# An antibody Fv against a Macrococcus GRAM domain-containing protein

The surface this antibody covers is a stretch of strands bordered by loops, offering aromatic rings, exposed aliphatic side chains and scattered charges. It belongs to a GRAM domain-containing protein from Macrococcus, of which our sequence may be a single domain.

Target: MDYTGQSIAANYIQGFEGVGGKLHFSEDGMEFRPHSINIQKPTPFIPYKEIKTISKRNTLGLVPNGILVTTINNDEHKFVVYKRQNIIAFLQQKQH

Starting Fv: VH: QVQLVQSGAELKKPGSSVKVSCKASGYTYDNYAINWVKQAPGQGLEWIGRIDHKKGTTHYNQDFKDKATLTVDKSTNTAYMELSSLRSEDTAVYYCARQLERFLLDWGQGTLVTVSS VL: DIQMTQSPSTLSASVGDRVTITCKASENIFNLLSWYQQKPGKAPKLLIYGASILHTGVPSRFSGSGSGTDFTLTISSLQPDDFATYYCGQSASDPFTFGQGTKVEVK

Computed backbone of the complex, before any changes:
Amino acid sequence: MDYTGQSIAANYIQGFEGVGGKLHFSEDGMEFRPHSINIQKPTPFIPYKEIKTISKRNTLGLVPNGILVTTINNDEHKFVVYKRQNIIAFLQQKQH
Amino acid sequence: QVQLVQSGAELKKPGSSVKVSCKASGYTYDNYAINWVKQAPGQGLEWIGRIDHKKGTTHYNQDFKDKATLTVDKSTNTAYMELSSLRSEDTAVYYCARQLERFLLDWGQGTLVTVSS
Amino acid sequence: DIQMTQSPSTLSASVGDRVTITCKASENIFNLLSWYQQKPGKAPKLLIYGASILHTGVPSRFSGSGSGTDFTLTISSLQPDDFATYYCGQSASDPFTFGQGTKVEVK
């Protein structure tokens, strides 16, 4: 499925904290947009060209709800999403 | 395997402060947070905040930002919650709970704080 | 803040009954939902995390289901040890919030 131009519900996980929002997929990358935009909430943008790996991530190893996106700089971005297999396949296609 | 042992019950006067401790023992993961939860008499559970045991960074429920201060002593694996300017509505049992990733897995036995005039 | 609403508030049941407790979130929390059991004078005890994953040592008669906003805790055959108050709690976003509780008492 091509997610370009779409937004999906997502939680962005940083350490022990979680932020609700949406992942938006543009031509060049993906951006996390929190539901409540303020200067304290993260809005990372990850260019597809900078993605090194995309994998399934199970919370505590058991809860099948997330993906891990690692960049070429070894930054890690953790998201809880629906239908993660579809998101992973789309991002893998965009890495090329 | 992980136990959280809290300090004993406290009887305090209005306007004073109290510091509750939560000591972790047993094997622990390298990276966890201690959360604090209030339960007023006959009431449900209300989240106060968390502290990263390793980094000492805190996150507070807005309702408790001017009431509670969370600290940690890594050398003793002990987390602390200080409640300031105590009032009668602060009377409650206070729990600490260990967070791994996004879930609260282990709970301390609770500390009753009673504020009476 | 995400509001968590449990029903029923009180439930009268007998040993052997199938007990169902529901929890509704005011917005999507994916599967970031836990169930806790609390007995008088005791700390909450984690039963289920991630909506459906049984915590270590929890009897298999407990199960959880749901995703999004609607969640269910089921006790397949109530035992004497199961008379307690049950809470759901969401950990999708801060602040963590809990349902108001469901007291399961002897019929």

All structures and binding effects here come from computation, not experiment. Numbering runs sequentially along each chain rather than by an antibody scheme. Binder residues are marked VH or VL; unmarked residues are the target's.

At the start, VH surrounds Phe16 and reaches the loop bearing Thr59 and Leu60, while CDR-L1 lies across the strands containing Asn11 and Tyr82. Each trial modifies the best design so far and is compared with it.

## Trial 1: VH Tyr32Glu + VL Phe30Ser

VH Tyr32 only grazes Phe16, whereas VL Phe30 covers Ala9, Ala10, Asn11, Val80, Val81 and Tyr82. With glutamate and serine in their places, predicted binding is greatly diminished.

VH Glu32 remains marginal, VL Ser30 hardly reaches the strands, and nearby VL Asn28 loses its hydrogen bond to Tyr82. Uncovering this largely nonpolar patch is probably the main cost.

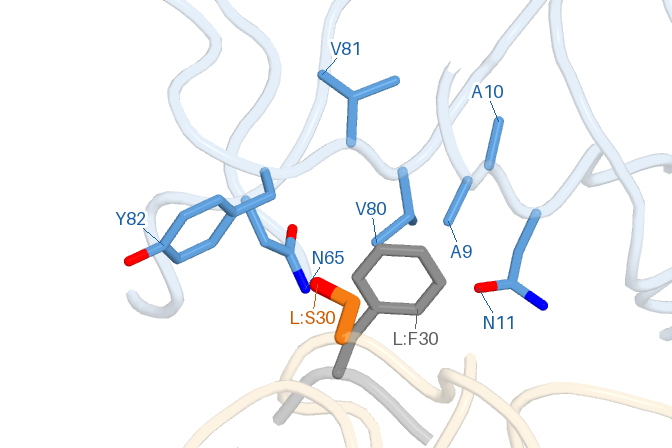
VL Phe30Ser beside Ala9 to Asn11 and Val80 to Tyr82, with the old side chain gray, the new one orange and the target's residues blue. Here and below, any dashes link polar atoms that lie close in one sampled model; some don't hold up in repeat predictions, and the text doesn't count them.

## Trial 2: VH His59Lys + VL Gly50Trp

VH His59 hydrogen-bonds to Glu17, and VL Gly50 just brushes Val63. It would seem that substituting lysine and tryptophan leaves predicted affinity lower.

VH Lys59 scarcely meets Glu17, despite their opposite charges. VL Trp50 packs against Val63, but CDR-H3 loses some hold on Thr59 and Leu60, perhaps because the indole crowds that loop.

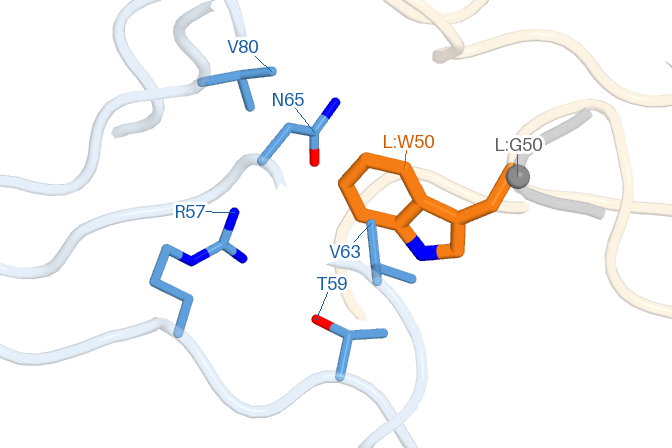
VL Gly50Trp with Arg57, Thr59, Val63, Asn65 and Val80.

## Trial 3: VH Glu101Arg + VL Phe30Leu

VH Glu101 forms a salt bridge with Arg57, lies against Thr59 and Leu60, and hydrogen-bonds to the Leu60 backbone. VL Phe30 covers the strands. For the arginine and leucine pair, the prediction is strongly unfavorable.

No reliable pose emerges, so we have no new contacts to read. Chemically, VH Arg101 would face a like charge and VL Leu30 would cover less than a ring; either could matter.

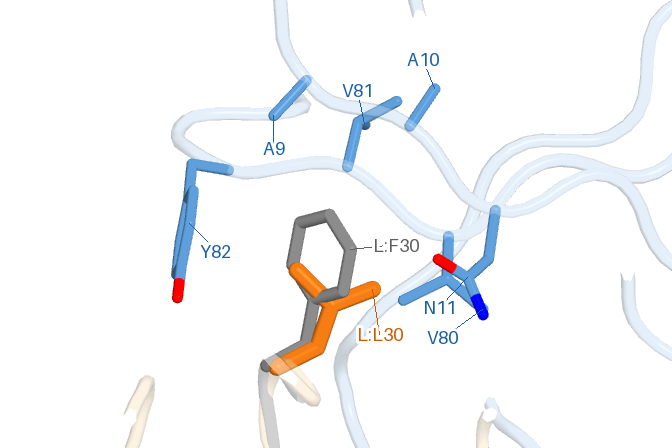
VL Phe30Leu, laid onto the earlier pose, beside Ala9 to Asn11 and Val80 to Tyr82.

## Trial 4: VH Arg102Gly + VL Phe30Gly

VH Arg102 rests on Ile13 and Glu17 and hydrogen-bonds to the Phe16 backbone, while VL Phe30 occupies the strand patch. With both reduced to glycine, computed binding is sharply diminished.

Again the complex cannot be placed with confidence. Glycine removes packing surface and loosens the backbone, which plausibly hurts both loops.

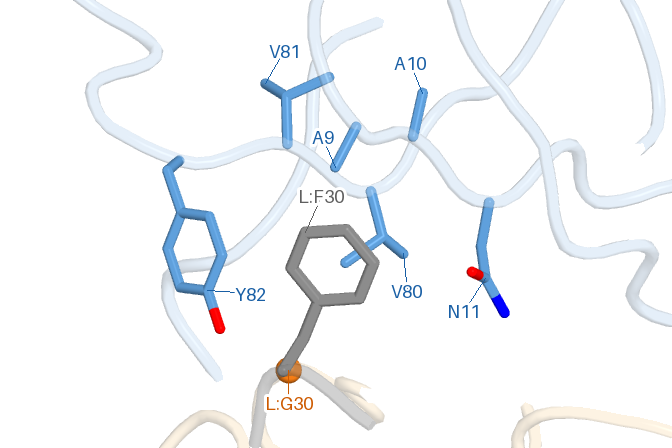
VL Phe30Gly, superimposed on the earlier pose, beside Ala9 to Asn11 and Val80 to Tyr82.

## Trial 5: VH Tyr32Phe + VH Arg50Tyr

VH Tyr32 sits at the fringe of Phe16, and VH Arg50 packs against it. Exchanging them for phenylalanine and tyrosine appears to leave predicted affinity higher.

VH Tyr50 keeps the packing and adds a hydrogen bond to the Glu17 backbone, though VH His59 loses its bond to that residue. VH Phe32 stays peripheral, so the likelier contributor is the tyrosine, which offers a ring to Phe16 and a hydroxyl to its polar neighbor. Both mutations are carried forward.

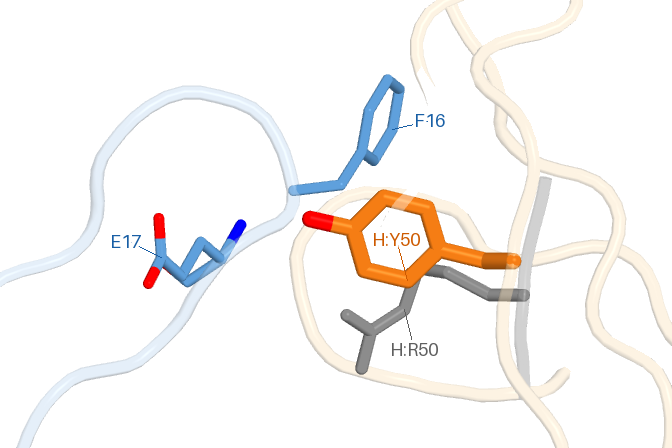
VH Arg50Tyr with Phe16 and Glu17.

## Trial 6: VH Phe32Tyr + VH Asp52Glu

VH Phe32 skims Phe16, and VH Asp52 lies against it. Restoring the tyrosine and lengthening the acid has essentially no predicted effect.

Both contacts persist, suggesting room for an extra hydroxyl and methylene here. Neither mutation is kept.

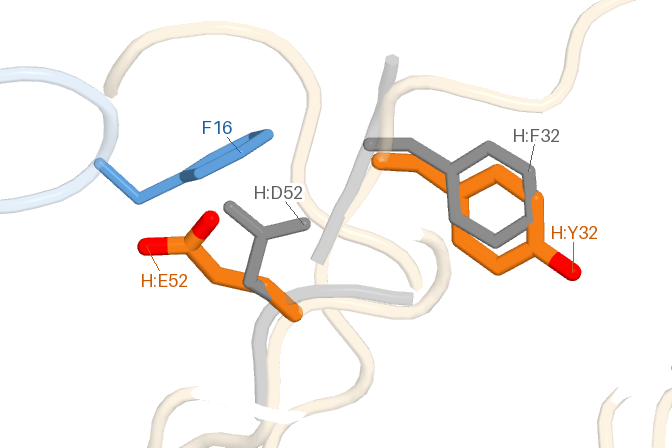
VH Phe32Tyr + VH Asp52Glu around Phe16.

## Trial 7: VH Tyr50Asp + VH Leu100Phe

VH Tyr50 engages Phe16 and the Glu17 backbone, while VH Leu100 has little contact with Leu60. In the aspartate and phenylalanine mutant, modelled binding is diminished.

VH Phe100 now packs against Leu60, but VH Asp50 hardly reaches Phe16 and makes no bond to Glu17. Trading a ring for a short acid near another acid probably outweighs the added packing.

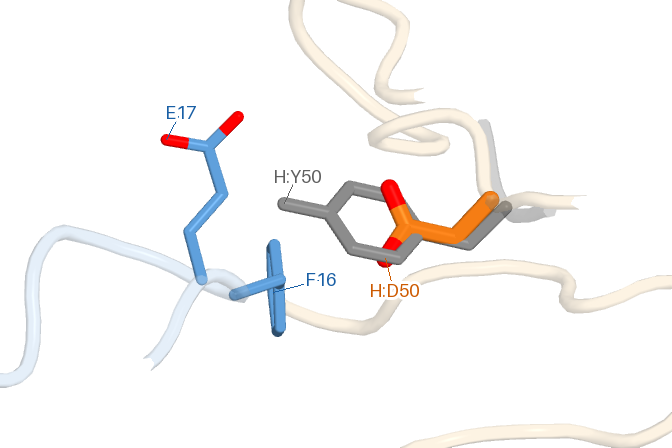
VH Tyr50Asp with Phe16 and Glu17.

## Trial 8: VH Asp52Asn + VH Arg102Lys

VH Asp52 contacts Phe16; VH Arg102 contacts Ile13 and bonds to the Phe16 backbone. It would seem that asparagine and lysine leave expected affinity lower.

Both replacements retain those contacts, and VH Lys102 adds Thr59. Small gains and losses occur elsewhere, but the contacts do not explain the decline.

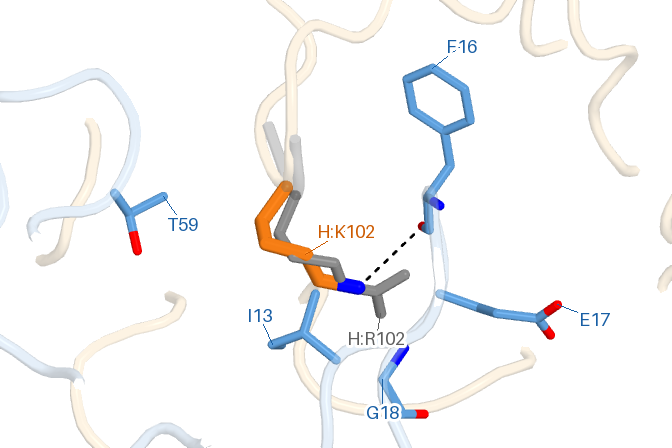
VH Arg102Lys among Ile13, Phe16, Glu17, Gly18 and Thr59.

## Trial 9: VL Ala92Leu + VL Asp94Val

VL Ala92 hydrogen-bonds through its backbone to Asn11. VL Asp94 makes a backbone bond with Gly18 but holds its negative charge close to Glu17. Leucine and valine here come out about neutral in the prediction.

VL Leu92 adds packing on Asn11, and VL Val94 meets Glu17 without repulsion. However, the Gly18 bond goes, and VH Arg102 releases Ile13 and Phe16. Gains and losses may cancel, and the pair is not kept.

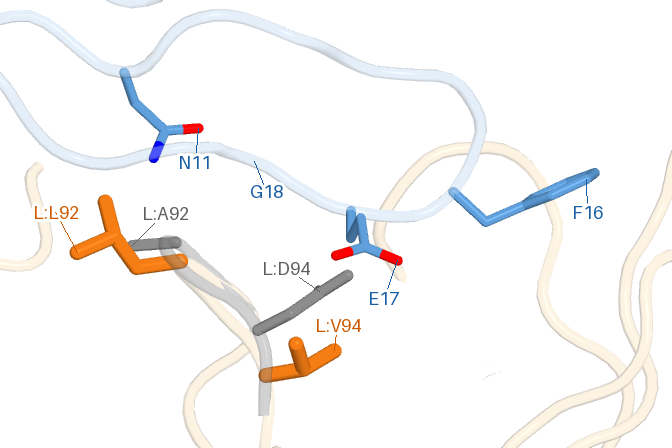
VL Ala92Leu + VL Asp94Val with Asn11, Phe16, Glu17 and Gly18.

## Trial 10: VH Phe32Ile + VL Asn31Arg

VH Phe32 borders Phe16, while VL Asn31 packs against and hydrogen-bonds to Asn65. With isoleucine and arginine, predicted binding is diminished.

VH Ile32 is still peripheral, and VL Arg31 leaves Asn65 for Pro64. The short amide probably suits Asn65 better, although the isoleucine may share the cost.

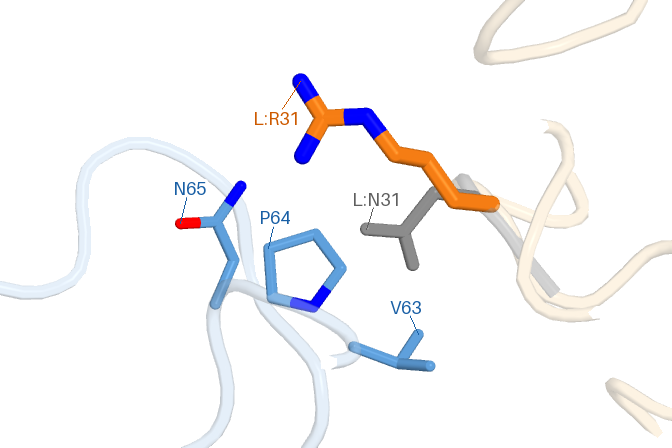
VL Asn31Arg with Val63, Pro64 and Asn65.

## Trial 11: VH Arg102Met + VL Asp94Asn

VH Arg102 touches Ile13 and the Phe16 backbone, and VL Asp94 sits beside the like-charged Glu17. Methionine and asparagine appear to leave computed affinity higher.

VH Met102 gives up the backbone bond but packs on Ile13 and Glu17. VL Asn94 and VH Tyr50 both hydrogen-bond to Glu17, and VL Phe96 packs against it. Methionine plausibly suits the nonpolar Ile13, while the amide turns a repulsion into a bond, which valine could not do. We cannot divide the credit, and both mutations are carried forward.

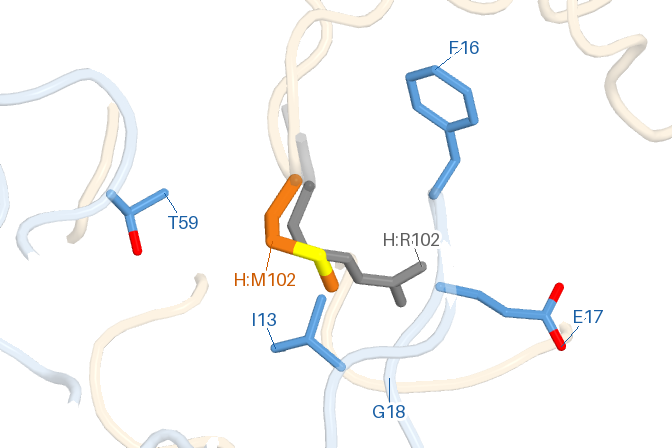
VH Arg102Met among Ile13, Phe16, Glu17, Gly18 and Thr59.

## Trial 12: VL Phe30Tyr + VL Phe96Val

VL Phe30 spans the strand patch, and VL Phe96 leans on Glu17. The tyrosine and valine combination is predicted to be unfavorable.

VL Tyr30 keeps most of the patch and bonds to the Ala10 backbone, but loses Val81. VL Val96 has no lasting target contact, and the bonds to Glu17 from VH Tyr50 and VL Asn94 disappear. The ring of VL Phe96 may have helped position that network.

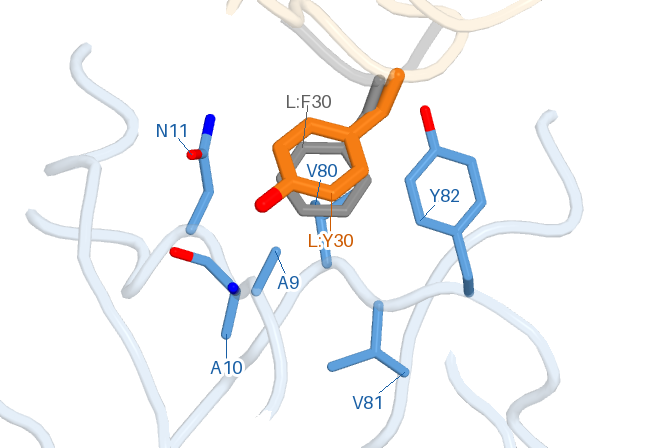
VL Phe30Tyr beside Ala9 to Asn11 and Val80 to Tyr82.

## Trial 13: VH Phe103Arg + VL Tyr49Leu

VH Phe103 packs on Thr59 and Leu60, and framework residue VL Tyr49 on Leu60 and Val63. With arginine and leucine instead, modelled binding is diminished.

VH Arg103 retains only Leu60, while VL Leu49 merely brushes Leu62 and Val63. This hydrophobic loop seems to prefer broad aromatic faces.

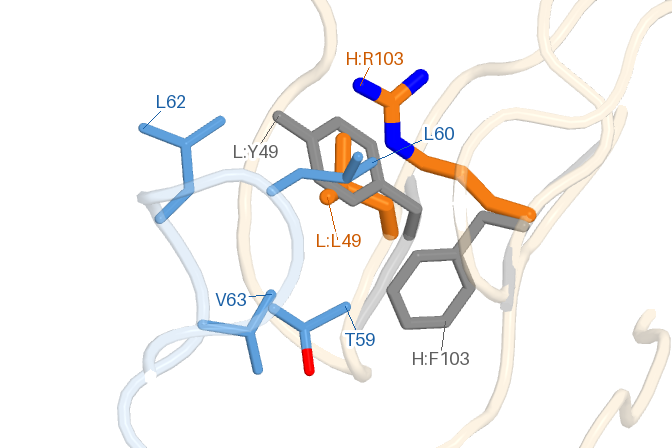
VH Phe103Arg + VL Tyr49Leu with Thr59, Leu60, Leu62 and Val63.

## Trial 14: VH Tyr50Ala + VH Phe103Ser

VH Tyr50 holds Phe16 and Glu17, and VH Phe103 holds Thr59 and Leu60. It would seem that alanine and serine leave predicted affinity far lower.

VH Ala50 loses steady contact, and VH Ser103 scarcely reaches Leu60. Stripping rings from separate patches at once probably explains the size of the drop.

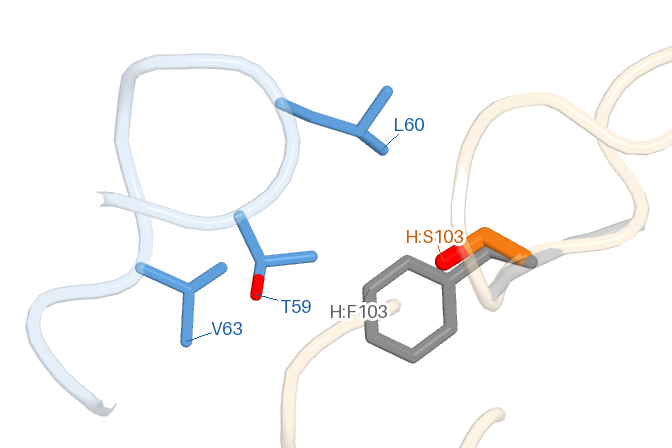
VH Phe103Ser with Thr59, Leu60 and Val63.

## Trial 15: VH Phe32Tyr + VH Leu100Glu

VH Phe32 grazes Phe16, and VH Leu100 now packs on Leu60. Tyrosine and glutamate have no appreciable predicted effect.

VH Tyr32 stays marginal and VH Glu100 largely withdraws from Leu60, while VH Met102 picks up Thr59. The leucine's packing appears dispensable, but neither mutation is kept.

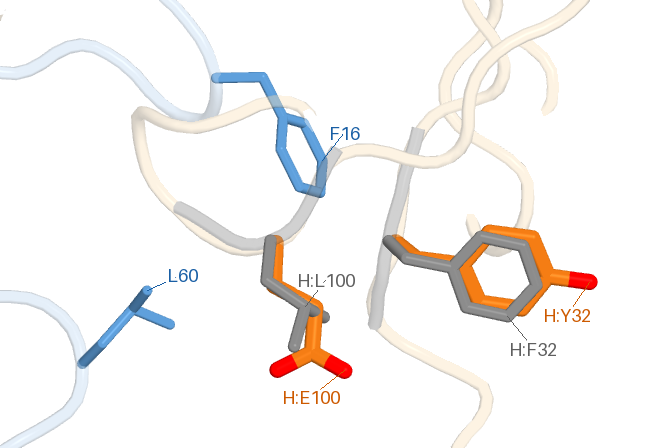
VH Phe32Tyr + VH Leu100Glu with Phe16 and Leu60.

## Trial 16: VH Asp52Asn + VH Phe103Ala

VH Asp52 lies against Phe16, and VH Phe103 against Thr59 and Leu60. In the asparagine and alanine mutant, expected binding is diminished.

Both new side chains make only glancing contact. The missing ring is a likely cause, yet VH Asn52 also featured in the decline in trial 8 and may contribute.

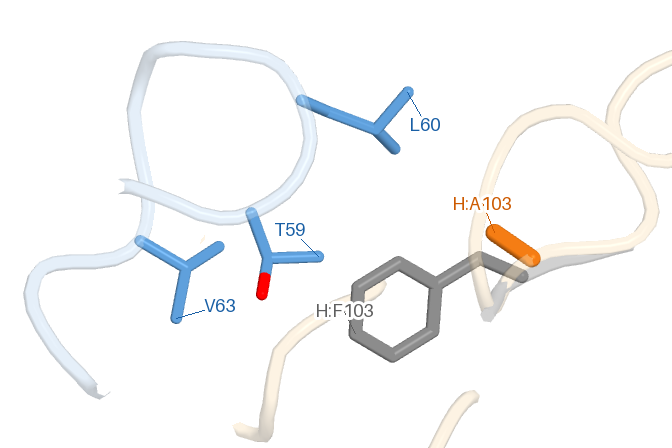
VH Phe103Ala with Thr59, Leu60 and Val63.

## Trial 17: VH Leu100Glu + VH Glu101Asp

VH Leu100 packs on Leu60, while VH Glu101 pairs with Arg57 and engages Thr59 and Leu60. Glutamate and aspartate, respectively, seem to leave predicted affinity higher.

VH Glu100 only skims Leu60, and VH Asp101 retains the salt bridge, packing and backbone bond. VH Met102 gains Thr59, and VL Tyr49 gains Leu62. Since VH Glu100 belonged to a neutral pair in trial 15, the shorter acid is the likelier cause, perhaps by seating the loop more snugly. Both mutations are carried forward.

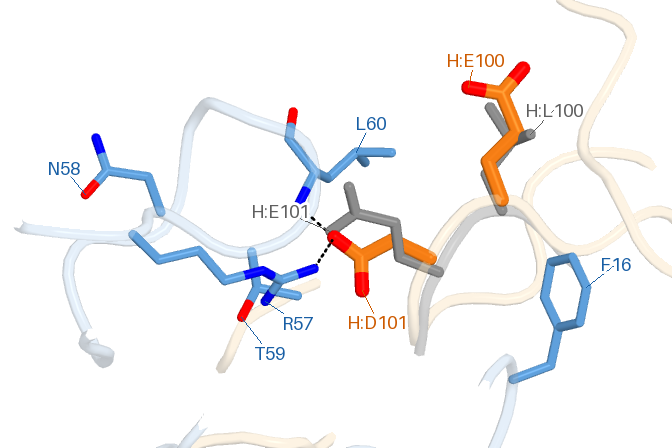
VH Leu100Glu + VH Glu101Asp with Phe16 and Arg57 to Leu60.

## Trial 18: VH Tyr29Asp + VH Glu100Leu

VH Tyr29 has no persistent target contact, and VH Glu100 is at the edge of Leu60. Introducing aspartate and restoring leucine is about neutral in the prediction.

VH Asp29 stays clear of the target. VH Leu100 regains Leu60, while some packing on Glu17 and Asn11 is lost elsewhere. VH position 100 again looks tolerant, and neither mutation is kept.

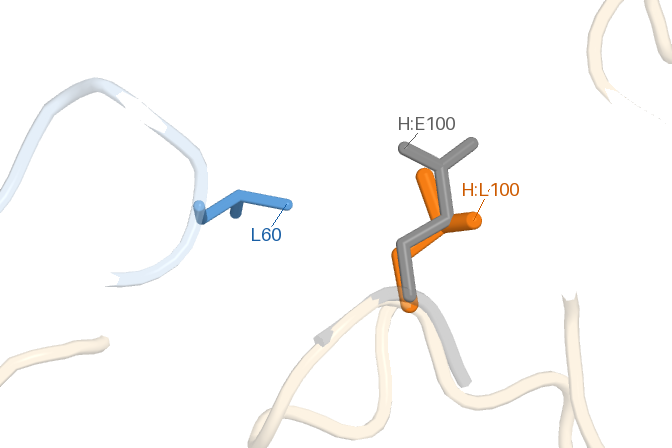
VH Glu100Leu with Leu60.

## The resulting design

The best design overall comes from trial 17. It carries VH Tyr32Phe + VH Arg50Tyr + VH Leu100Glu + VH Glu101Asp + VH Arg102Met + VL Asp94Asn. It is predicted to bind far better than the starting Fv, with a confidently modelled interface.

Final Fv: VH: QVQLVQSGAELKKPGSSVKVSCKASGYTYDNFAINWVKQAPGQGLEWIGYIDHKKGTTHYNQDFKDKATLTVDKSTNTAYMELSSLRSEDTAVYYCARQEDMFLLDWGQGTLVTVSS VL: DIQMTQSPSTLSASVGDRVTITCKASENIFNLLSWYQQKPGKAPKLLIYGASILHTGVPSRFSGSGSGTDFTLTISSLQPDDFATYYCGQSASNPFTFGQGTKVEVK

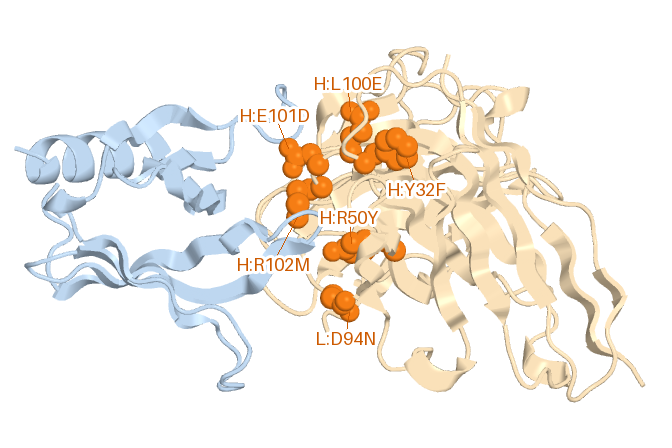
The whole final complex, with the target pale blue, the binder pale orange and the side chains that differ from the start as orange spheres.

## What this target wants from a binder

Every mutation was tested with a partner, so preferences at single positions remain inferences. The predictions favor aromatic cover on the main patches: VL Phe30 over the strands from Ala9 to Asn11 and Val80 to Tyr82, VH Tyr50 beside Phe16, and VH Phe103 with VL Tyr49 on the Leu60 loop.

Around these, they favor an acid at VH 101, preferably aspartate, for Arg57, and nonpolar methionine at VH 102 for Ile13. Glu17 appears best served by neutral hydrogen-bond donors, VH Tyr50 and VL Asn94, supported by VL Phe96. VL Asn31 suits Asn65, and an acid seems preferable to asparagine at VH 52. VH 100 accepts leucine or glutamate, and VH 32 either phenylalanine or tyrosine.

The predictions discourage replacing the central rings with small or charged side chains, facing Arg57 or Glu17 with a like charge, and adding bulk or a new contact at the expense of established ones.